Side-chain swaps in an antibody Fv against FliT

The target is the flagellar protein FliT from Salinicola. The site is a mostly helical surface that mixes charged, polar and hydrophobic side chains, and the binder is an antibody Fv with a heavy and a light chain.

Target sequence: MTSGSPVIDQYHQLLEVSTQMLGLAREQQWDALVQCEAGYLVSLQRVKSLDREQSLNGSEREQKRDLLERILEQDAETRRMLESRREELSHLIGSSRRQQALGQAYQAGRGSIASRLRAVPTDERP

Starting design: VH: QVQLVQSGAEVKKPGASVKVSCKAFGYSFTYLLIHWVRQAPGQGLEWVGWILPSSGKSNYAQKFQGRVTMTRDTSISTAYMELSRLRSDDTAVYYCARKDMMIKALDIWGQGTMVTVSS VL: DIQMTQSPSSVSASVGDRVTIACRASESIDNDLNWYQQRPGKAPQLLIYAASSLQSGVPSRFSGSGSGTDFTLTINSLQPEDFATYYCQQSYRSRLTFGGGTKLEIK

In silico complex, binder last:
Amino acid sequence: MTSGSPVIDQYHQLLEVSTQMLGLAREQQWDALVQCEAGYLVSLQRVKSLDREQSLNGSEREQKRDLLERILEQDAETRRMLESRREELSHLIGSSRRQQALGQAYQAGRGSIASRLRAVPTDERP
Amino acid sequence: QVQLVQSGAEVKKPGASVKVSCKAFGYSFTYLLIHWVRQAPGQGLEWVGWILPSSGKSNYAQKFQGRVTMTRDTSISTAYMELSRLRSDDTAVYYCARKDMMIKALDIWGQGTMVTVSS
Amino acid sequence: DIQMTQSPSSVSASVGDRVTIACRASESIDNDLNWYQQRPGKAPQLLIYAASSLQSGVPSRFSGSGSGTDFTLTINSLQPEDFATYYCQQSYRSRLTFGGGTKLEIK
């Protein structure tokens, strides 16, 4: 039952990265999740390359199908959590920009437009 | 503090089985692989296999296939390795280690469990 | 499985020396090569991952280089606490393999 197939091994590694990404999303470790995504893309390219070059027997095709189903389920769940986080940030950024715009309008009655433009949040997370 | 804590030393007779435990602290056990690595006295490191706690899926080195079973209990963050039909050349320290896929390395190791098989 | 060959199997050196340990993979493993230090009676500890990246807390006198099949661990200005056995390990495959180890003995 041990698969020496390079393709199946790479599908296992893709599942490993997908699983850690899911855990990072559930723990709301968004910066780590983004960094982990680079490893996912590398694994995905290796899988695609090897899959084009190898024929799989019936047992190996079944293993690939099971792995892909699990990976796709996990990726969809991770994507749902990322989408929810993006929506949350959109609300927070919008609220912050509205509060800063109100503060800037008050200050603009006494201050410069350049200060308001610099005060508008962009991506100020390090 | 992230750590892996293993069960105590075991002495077994040939033909018996041993089950070593590995309890995780300080991180989310479910989503990172646990690898098992052994080291016979005076020898190098030898990979035994891995388990993914989230699914219970495992993969074993060919020489252990049919004799090793890796399991886990996610409710107590504990992985297990059971080796059956023990032989004297199974005498070794057995380590569990966590694999972090961001660095693709075994970054946290348990303290090791000495298993002695003697007739 | 990918075979990892370390050389030398042992080396004897003095404090302050520069020591180099080689590791060769039987096929290309890109930069998926890790180095571990094992002090007598202790579990292994990760030193270097991704061929050249230092793990947190590892002194800067340790460095790694290489890619593909040929890799090197270098210890500059050897210290007494560096007496240990060093292992390379590939993680290109999910089925891990280790080099045979290099025992560093300090005179």
């Amino acid at each position: 039952m041990t698969s020496g197939s390079p393709v199946i091994d790479q599908y296992h590694q893709l599942l490993e990265v997908s699983t850690q990404m899911l855990g990072l999303a559930r723990e709301q470790q968004w910066d780590a999740l983004v960094q982990c995504e680079a490893g996912y893309l590398v694994s995905l390219q290796r899988v695609k390359s090897l899959d084009r070059e190898q024929s799989l027997n019936g047992s190996e095709r079944e293993q690939k199908r099971d792995l892909l189903e699990r990976i796709l389920e996990q990726d969809a769940e991770t994507r749902r959590m990322l989408e929810s986080r993006r929506e949350e940030l959109s609300h927070l950024i919008g609220s912050s920009r509205r509060q800063q715009a109100l503060g800037q309008a008050y200050q603009a009655g006494r201050g410069s437009i350049a200060s308001r433009l610099r005060a508008v949040p962009t991506d100020e997370r390090p | 503090q992230v750590q892996l804590v293993q069960s105590g030393a075991e002495v077994k007779k040939p033909g018996a089985s041993v089950k070593v435990s590995c309890k995780a602290f300080g991180y989310s056990f479910t989503y990172l692989l646990i690898h098992w690595v052994r080291q016979a006295p005076g020898q190098g490191l030898e990979w035994v296999g891995w388990i993914l706690p989230s699914s219970g899926k495992s993969n074993y080195a060919q020489k252990f296939q049919g004799r090793v079973t890796m399991t886990r209990d996610t409710s107590i963050s504990t992985a297990y390795m059971e080796l059956s039909r023990l032989r004297s050349d199974d005498t070794a320290v057995y380590y569990c280690a966590r694999k972090d896929m961001m660095i693709k390395a075994l970054d946290i190791w348990g303290q090791g469990t000495m298993v002695t098989v003697s007739s | 499985d990918i075979q990892m060959t370390q050389s030398p199997s042992s080396v004897s050196a003095s404090v302050g020396d520069r020591v180099t340990i080689a590791c060769r993979a039987s096929e290309s493993i890109d930069n998926d090569l890790n180095w571990y230090q094992q002090r007598p009676g202790k579990a292994p500890q990760l030193l270097i991952y991704a061929a050249s990246s230092l793990q947190s807390g590892v002194p800067s006198r340790f460095s790694g280089s290489g890619s593909g099949t040929d890799f090197t661990l270098t210890i500059n200005s050897l210290q007494p606490e560096d007496f240990a056995t060093y292992y390379c390990q590939q993680s290109y495959r999910s089925r891990l393999t280790f080099g045979g180890g290099t025992k560093l003995e300090i005179k």

All structures and changes in binding described here are computed, and none has been checked by experiment. Numbering runs sequentially along each chain, not by an antibody scheme. Binder residues are marked heavy or light, and the rest belong to FliT.

The first step pairs heavy M101L with light R93D. Heavy Met101 lies against the target's Glu16 and Val17 and makes a backbone hydrogen bond to Gln20, while light Arg93 rests on Asp9. One would expect this variant to bind far more weakly than the start. It has no reliably modelled position on FliT, so any reason is a guess: branched leucine may fit poorly, or the new aspartate may repel Asp9.

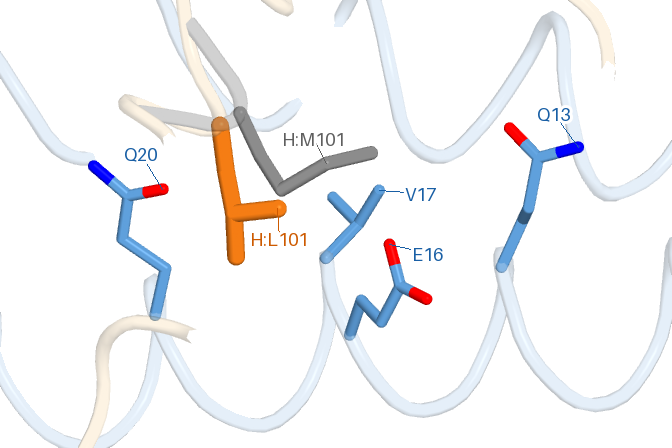
Heavy M101L overlaid on the earlier design's pose, with the old side chain gray, the new one orange, and target Gln13, Glu16, Val17 and Gln20 blue. Dashes in these pictures mark polar contacts in a single prediction; some don't hold up in repeat predictions, and the text doesn't count them.

Heavy Asp100 hydrogen-bonds to Gln20. Consider heavy D100E, which is predicted to worsen binding. Glutamate keeps that bond, but heavy Tyr31 loses touch with Leu22. The extra methylene may nudge the neighbouring loops, and the start remains the best design so far.

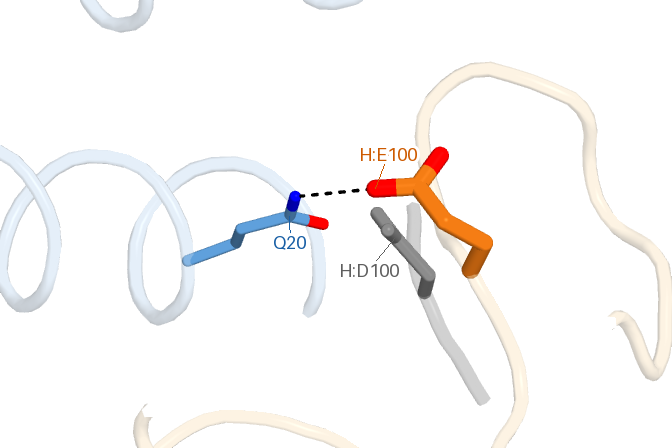
Heavy D100E beside target Gln20.

Next is heavy L32Y/D100N, where the old leucine leans on Gln20 and the aspartate hydrogen-bonds to it. Following these swaps, the modelled complex is more stable, and both are carried forward. The new residues make the same kinds of contact as the old. A broad ring and a neutral amide plausibly suit a glutamine better, though neither swap can be credited alone.

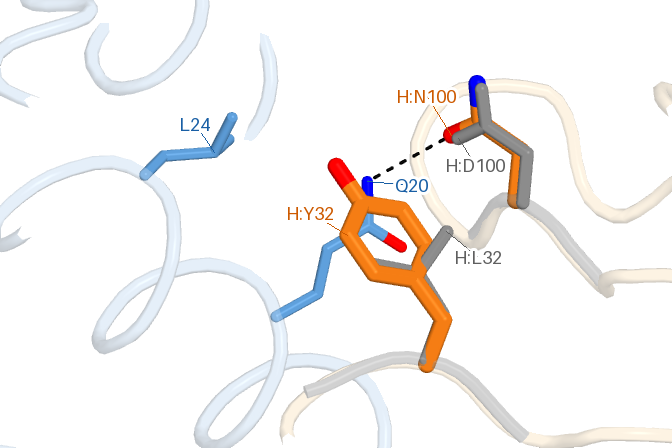
Heavy L32Y/D100N with target Gln20 and Leu24.

Heavy K99R comes with light Y92R. Heavy Lys99 forms a salt bridge with Glu16, and light Tyr92 lies against Arg46 while its backbone bonds to Gln10 and Gln13. One would expect the variant to bind about as tightly as the best design so far, which stays in place. Heavy Arg99 keeps the bridge and adds a bond to Gln13, but light Arg92 puts positive charge beside Arg46. The bridge from light Asp30 to Arg46 and the bond from heavy Lys104 to Gln13 also go, so gains and losses may cancel.

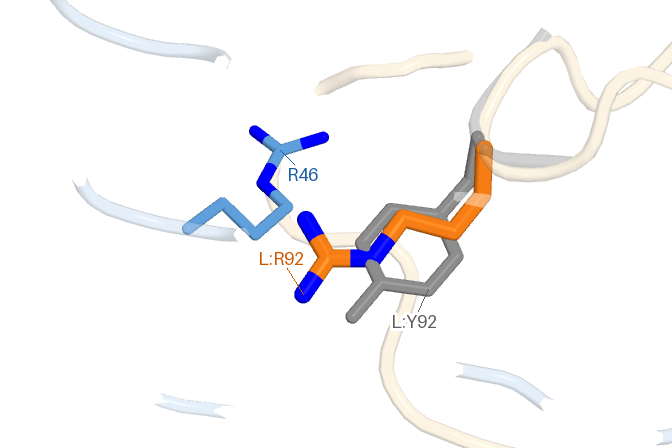
Light Y92R beside target Arg46.

Heavy Lys104 hydrogen-bonds to Gln13 and sits near the like charge of Arg46. Consider heavy K104D, which is computed to worsen binding greatly and is dropped. An acid near an arginine sounds attractive, yet no dependable binding arrangement emerges. The lysine's length or charge may help position its loop, but there are no new contacts to test that idea against.

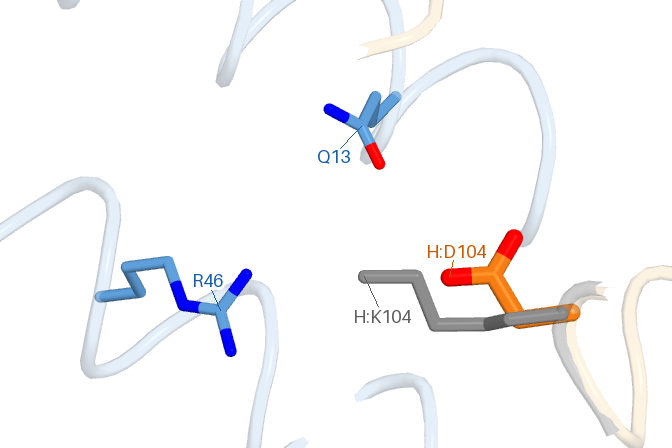
Heavy K104D overlaid on the earlier design's pose, with target Gln13 and Arg46.

Light Y92A removes the ring that rests on Arg46. Following this swap, the complex is predicted to be about equally stable, and the tyrosine stays. Alanine retains the backbone bonds to Gln10 and Gln13, suggesting that the main chain matters more here than the ring. Heavy Lys104 again loses its bond to Gln13 without evident cost.

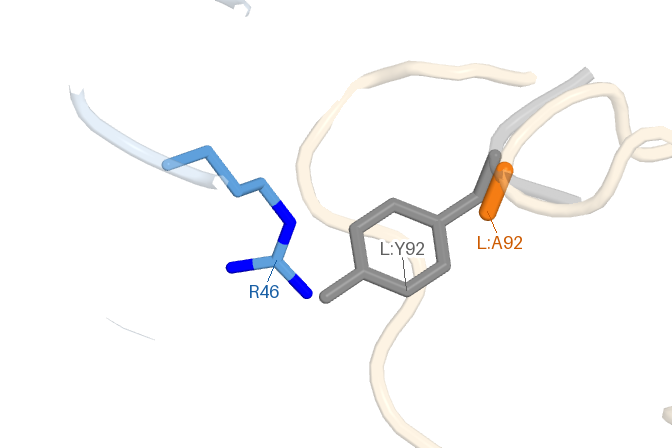
Light Y92A beside target Arg46.

The next step joins heavy S55D and light D30A. Heavy Ser55 has no lasting contact with FliT, whereas light Asp30 forms a salt bridge with Arg46. One would expect this variant to bind more tightly, and it becomes the best design so far. Heavy Asp55 now bridges to Arg70, heavy Trp50 settles against His12, and light Ala30 only grazes Arg46. The new charge pair probably outweighs the lost one, perhaps because light Asp32 still partners Arg46, but the swaps are not tested separately.

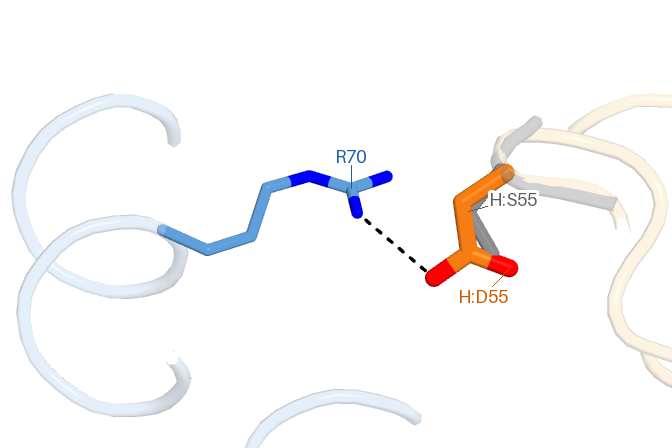
Heavy S55D beside target Arg70.

Light Arg93 and light Arg95 touch Asp9 and Ser3, respectively. Consider light R93Q/R95T, which is predicted to leave binding much as it is and is not kept. Both replacements make only glancing contact with the target, while light Ser94 gains contact with Gln13. Neither arginine seems essential.

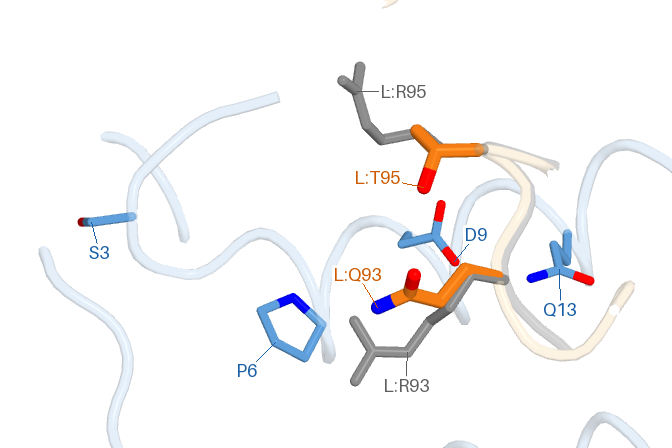
Light R93Q/R95T with target Ser3, Pro6, Asp9 and Gln13.

Heavy S28Y/K104H replaces a serine that bonds to Glu27 through both backbone and side chain, along with the lysine that reaches Gln13. Following these swaps, the computed complex is far less stable, and both are discarded. The model cannot place this Fv with any certainty. Tyrosine may be too bulky beside Glu27, or histidine may be a poor substitute for a long, charged lysine.

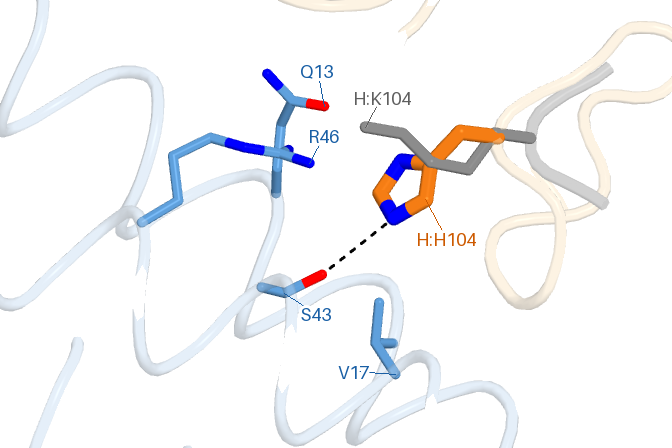
Heavy K104H with target Gln13, Val17, Ser43 and Arg46.

Heavy Y27T changes a tyrosine that only brushes the target's Glu27. One would expect the variant to bind more weakly than the best design so far, so the tyrosine stays. Threonine makes no regular contact, heavy Ser28 loses its backbone bond and packing with Glu27, and heavy Tyr31 leaves Leu22. The ring likely supports the loop that presents those neighbours.

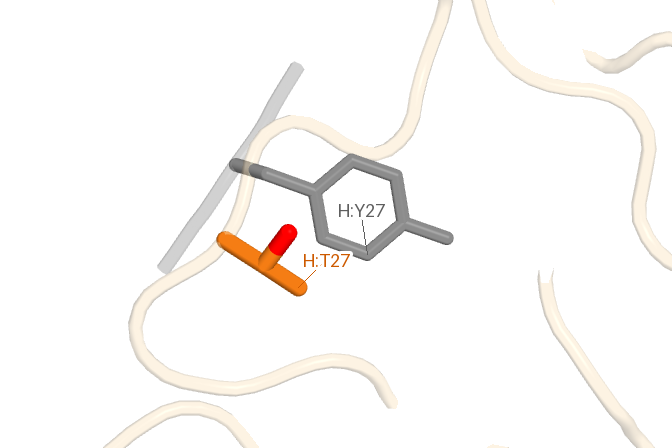
Heavy Y27T, with no target residue near enough to be drawn.

Heavy Leu33 sits against Glu16. Consider heavy L33T, which is predicted to improve binding and is carried forward. Threonine still touches Glu16 and adds a hydrogen bond to it, while heavy Met101 gains contact with Gln13 and heavy Ser28 loses its packing on Glu27. A hydroxyl is probably a better neighbour for a carboxylate than a purely hydrocarbon side chain.

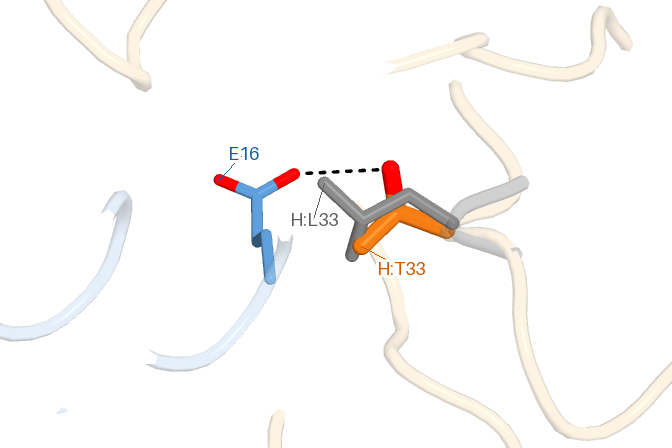
Heavy L33T beside target Glu16.

Heavy K104D is now made in this updated design, where the lysine still bonds to Gln13 near Arg46. Following the swap, the modelled complex is less stable, and lysine is retained. This time contacts can be read: the aspartate finds no steady partner, not even Arg46. Heavy Asn100 loses its bond to Gln20, while heavy Lys99 and heavy Met101 gain contacts there, which suggests that the loop rearranges unfavorably.

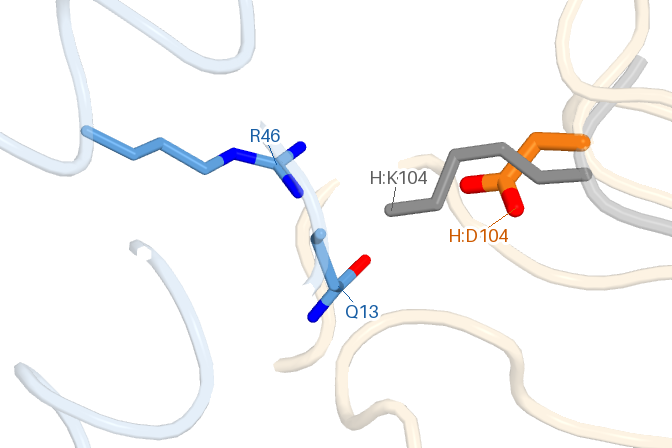
Heavy K104D with target Gln13 and Arg46.

Another step combines heavy M102S with light D32L. Heavy Met102 covers the target's Ala32, Gln35 and Cys36, and light Asp32 bridges to Arg46. One would expect about equally tight binding, and the pair is not adopted. Light Leu32 hardly reaches Arg46, but heavy Ser102 bonds to Gln20, and heavy Lys104 switches from Gln13 to Ser43. The new polar contacts may make up for what is lost.

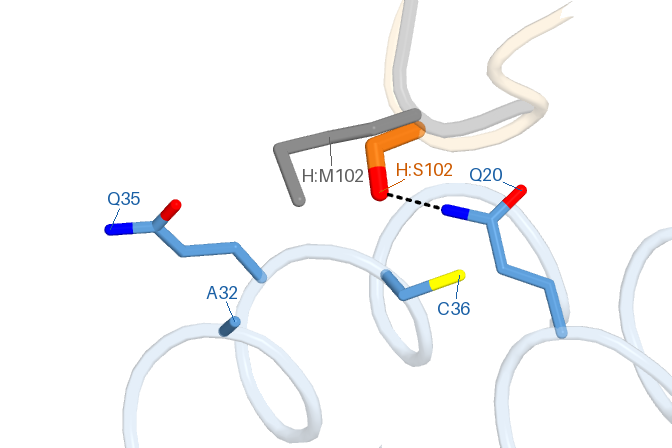
Heavy M102S with target Gln20, Ala32, Gln35 and Cys36.

Heavy Leu52 skims Leu15 and Thr19, and heavy Asp55 pairs with Arg70. Consider heavy L52N/D55Y, which is computed to leave binding about the same and is set aside. Heavy Asn52 just reaches Leu15, while heavy Tyr55 spreads over His12, Leu15, Asp66, Leu67 and Arg70 and hydrogen-bonds to Asp66. Broad aromatic contact may stand in for the salt bridge without bettering it.

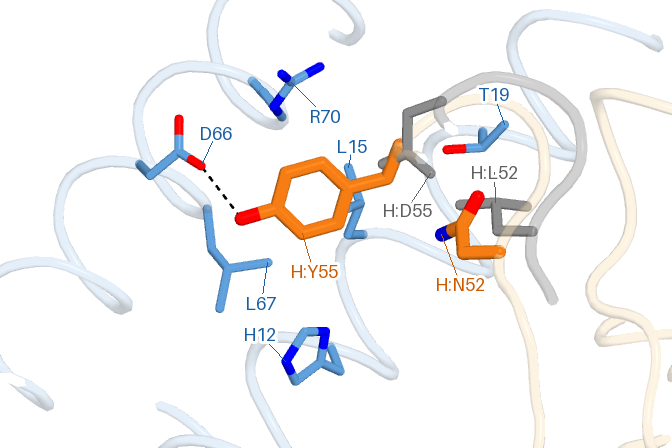
Heavy L52N/D55Y with target His12, Leu15, Thr19, Asp66, Leu67 and Arg70.

The best design overall carries heavy L32Y/L33T/S55D/D100N and light D30A. It is predicted to bind far better than the start, and its interface is modelled with confidence.

Final design: VH: QVQLVQSGAEVKKPGASVKVSCKAFGYSFTYYTIHWVRQAPGQGLEWVGWILPSDGKSNYAQKFQGRVTMTRDTSISTAYMELSRLRSDDTAVYYCARKNMMIKALDIWGQGTMVTVSS VL: DIQMTQSPSSVSASVGDRVTIACRASESIANDLNWYQQRPGKAPQLLIYAASSLQSGVPSRFSGSGSGTDFTLTINSLQPEDFATYYCQQSYRSRLTFGGGTKLEIK

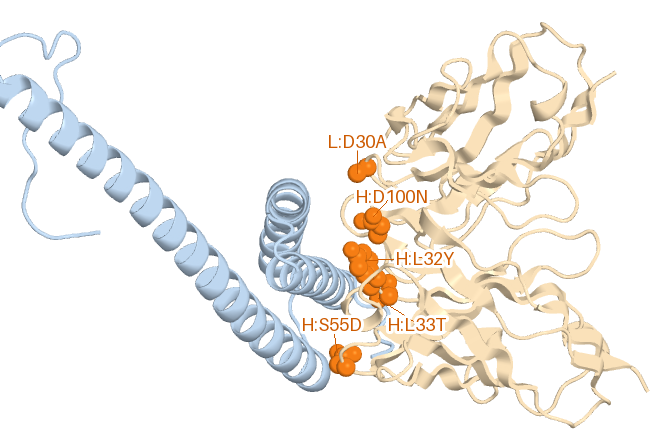
The whole final complex, with FliT pale blue, the Fv pale orange, and the side chains that differ from the start as orange spheres.

For this target, the predictions favor polar partners along the helix bearing Glu16 and Gln20. Glu16 takes a positive charge from heavy Lys99 and a hydroxyl from heavy Thr33. Gln20 takes the ring of heavy Tyr32 together with the amide of heavy Asn100, and heavy Met101 lies along the same helix. Further out, heavy Ser28 bonds to Glu27, heavy Tyr31 to Arg26 and light Ser94 to Asp9, while an acid or possibly a tyrosine at heavy 55 suits the Arg70 patch. Light 92 seems to work mainly through its backbone, and light 32, 93 and 95 and heavy 102 tolerate the neutral replacements tried in pairs.

The predictions argue against lengthening the acid at heavy 100, trading the supporting ring at heavy 27 for threonine, or reversing the charge of heavy Lys104, however awkward it looks beside Arg46. They also strongly disfavor heavy S28Y/K104H and heavy M101L with light R93D, although in neither pair can the blame be assigned to one swap.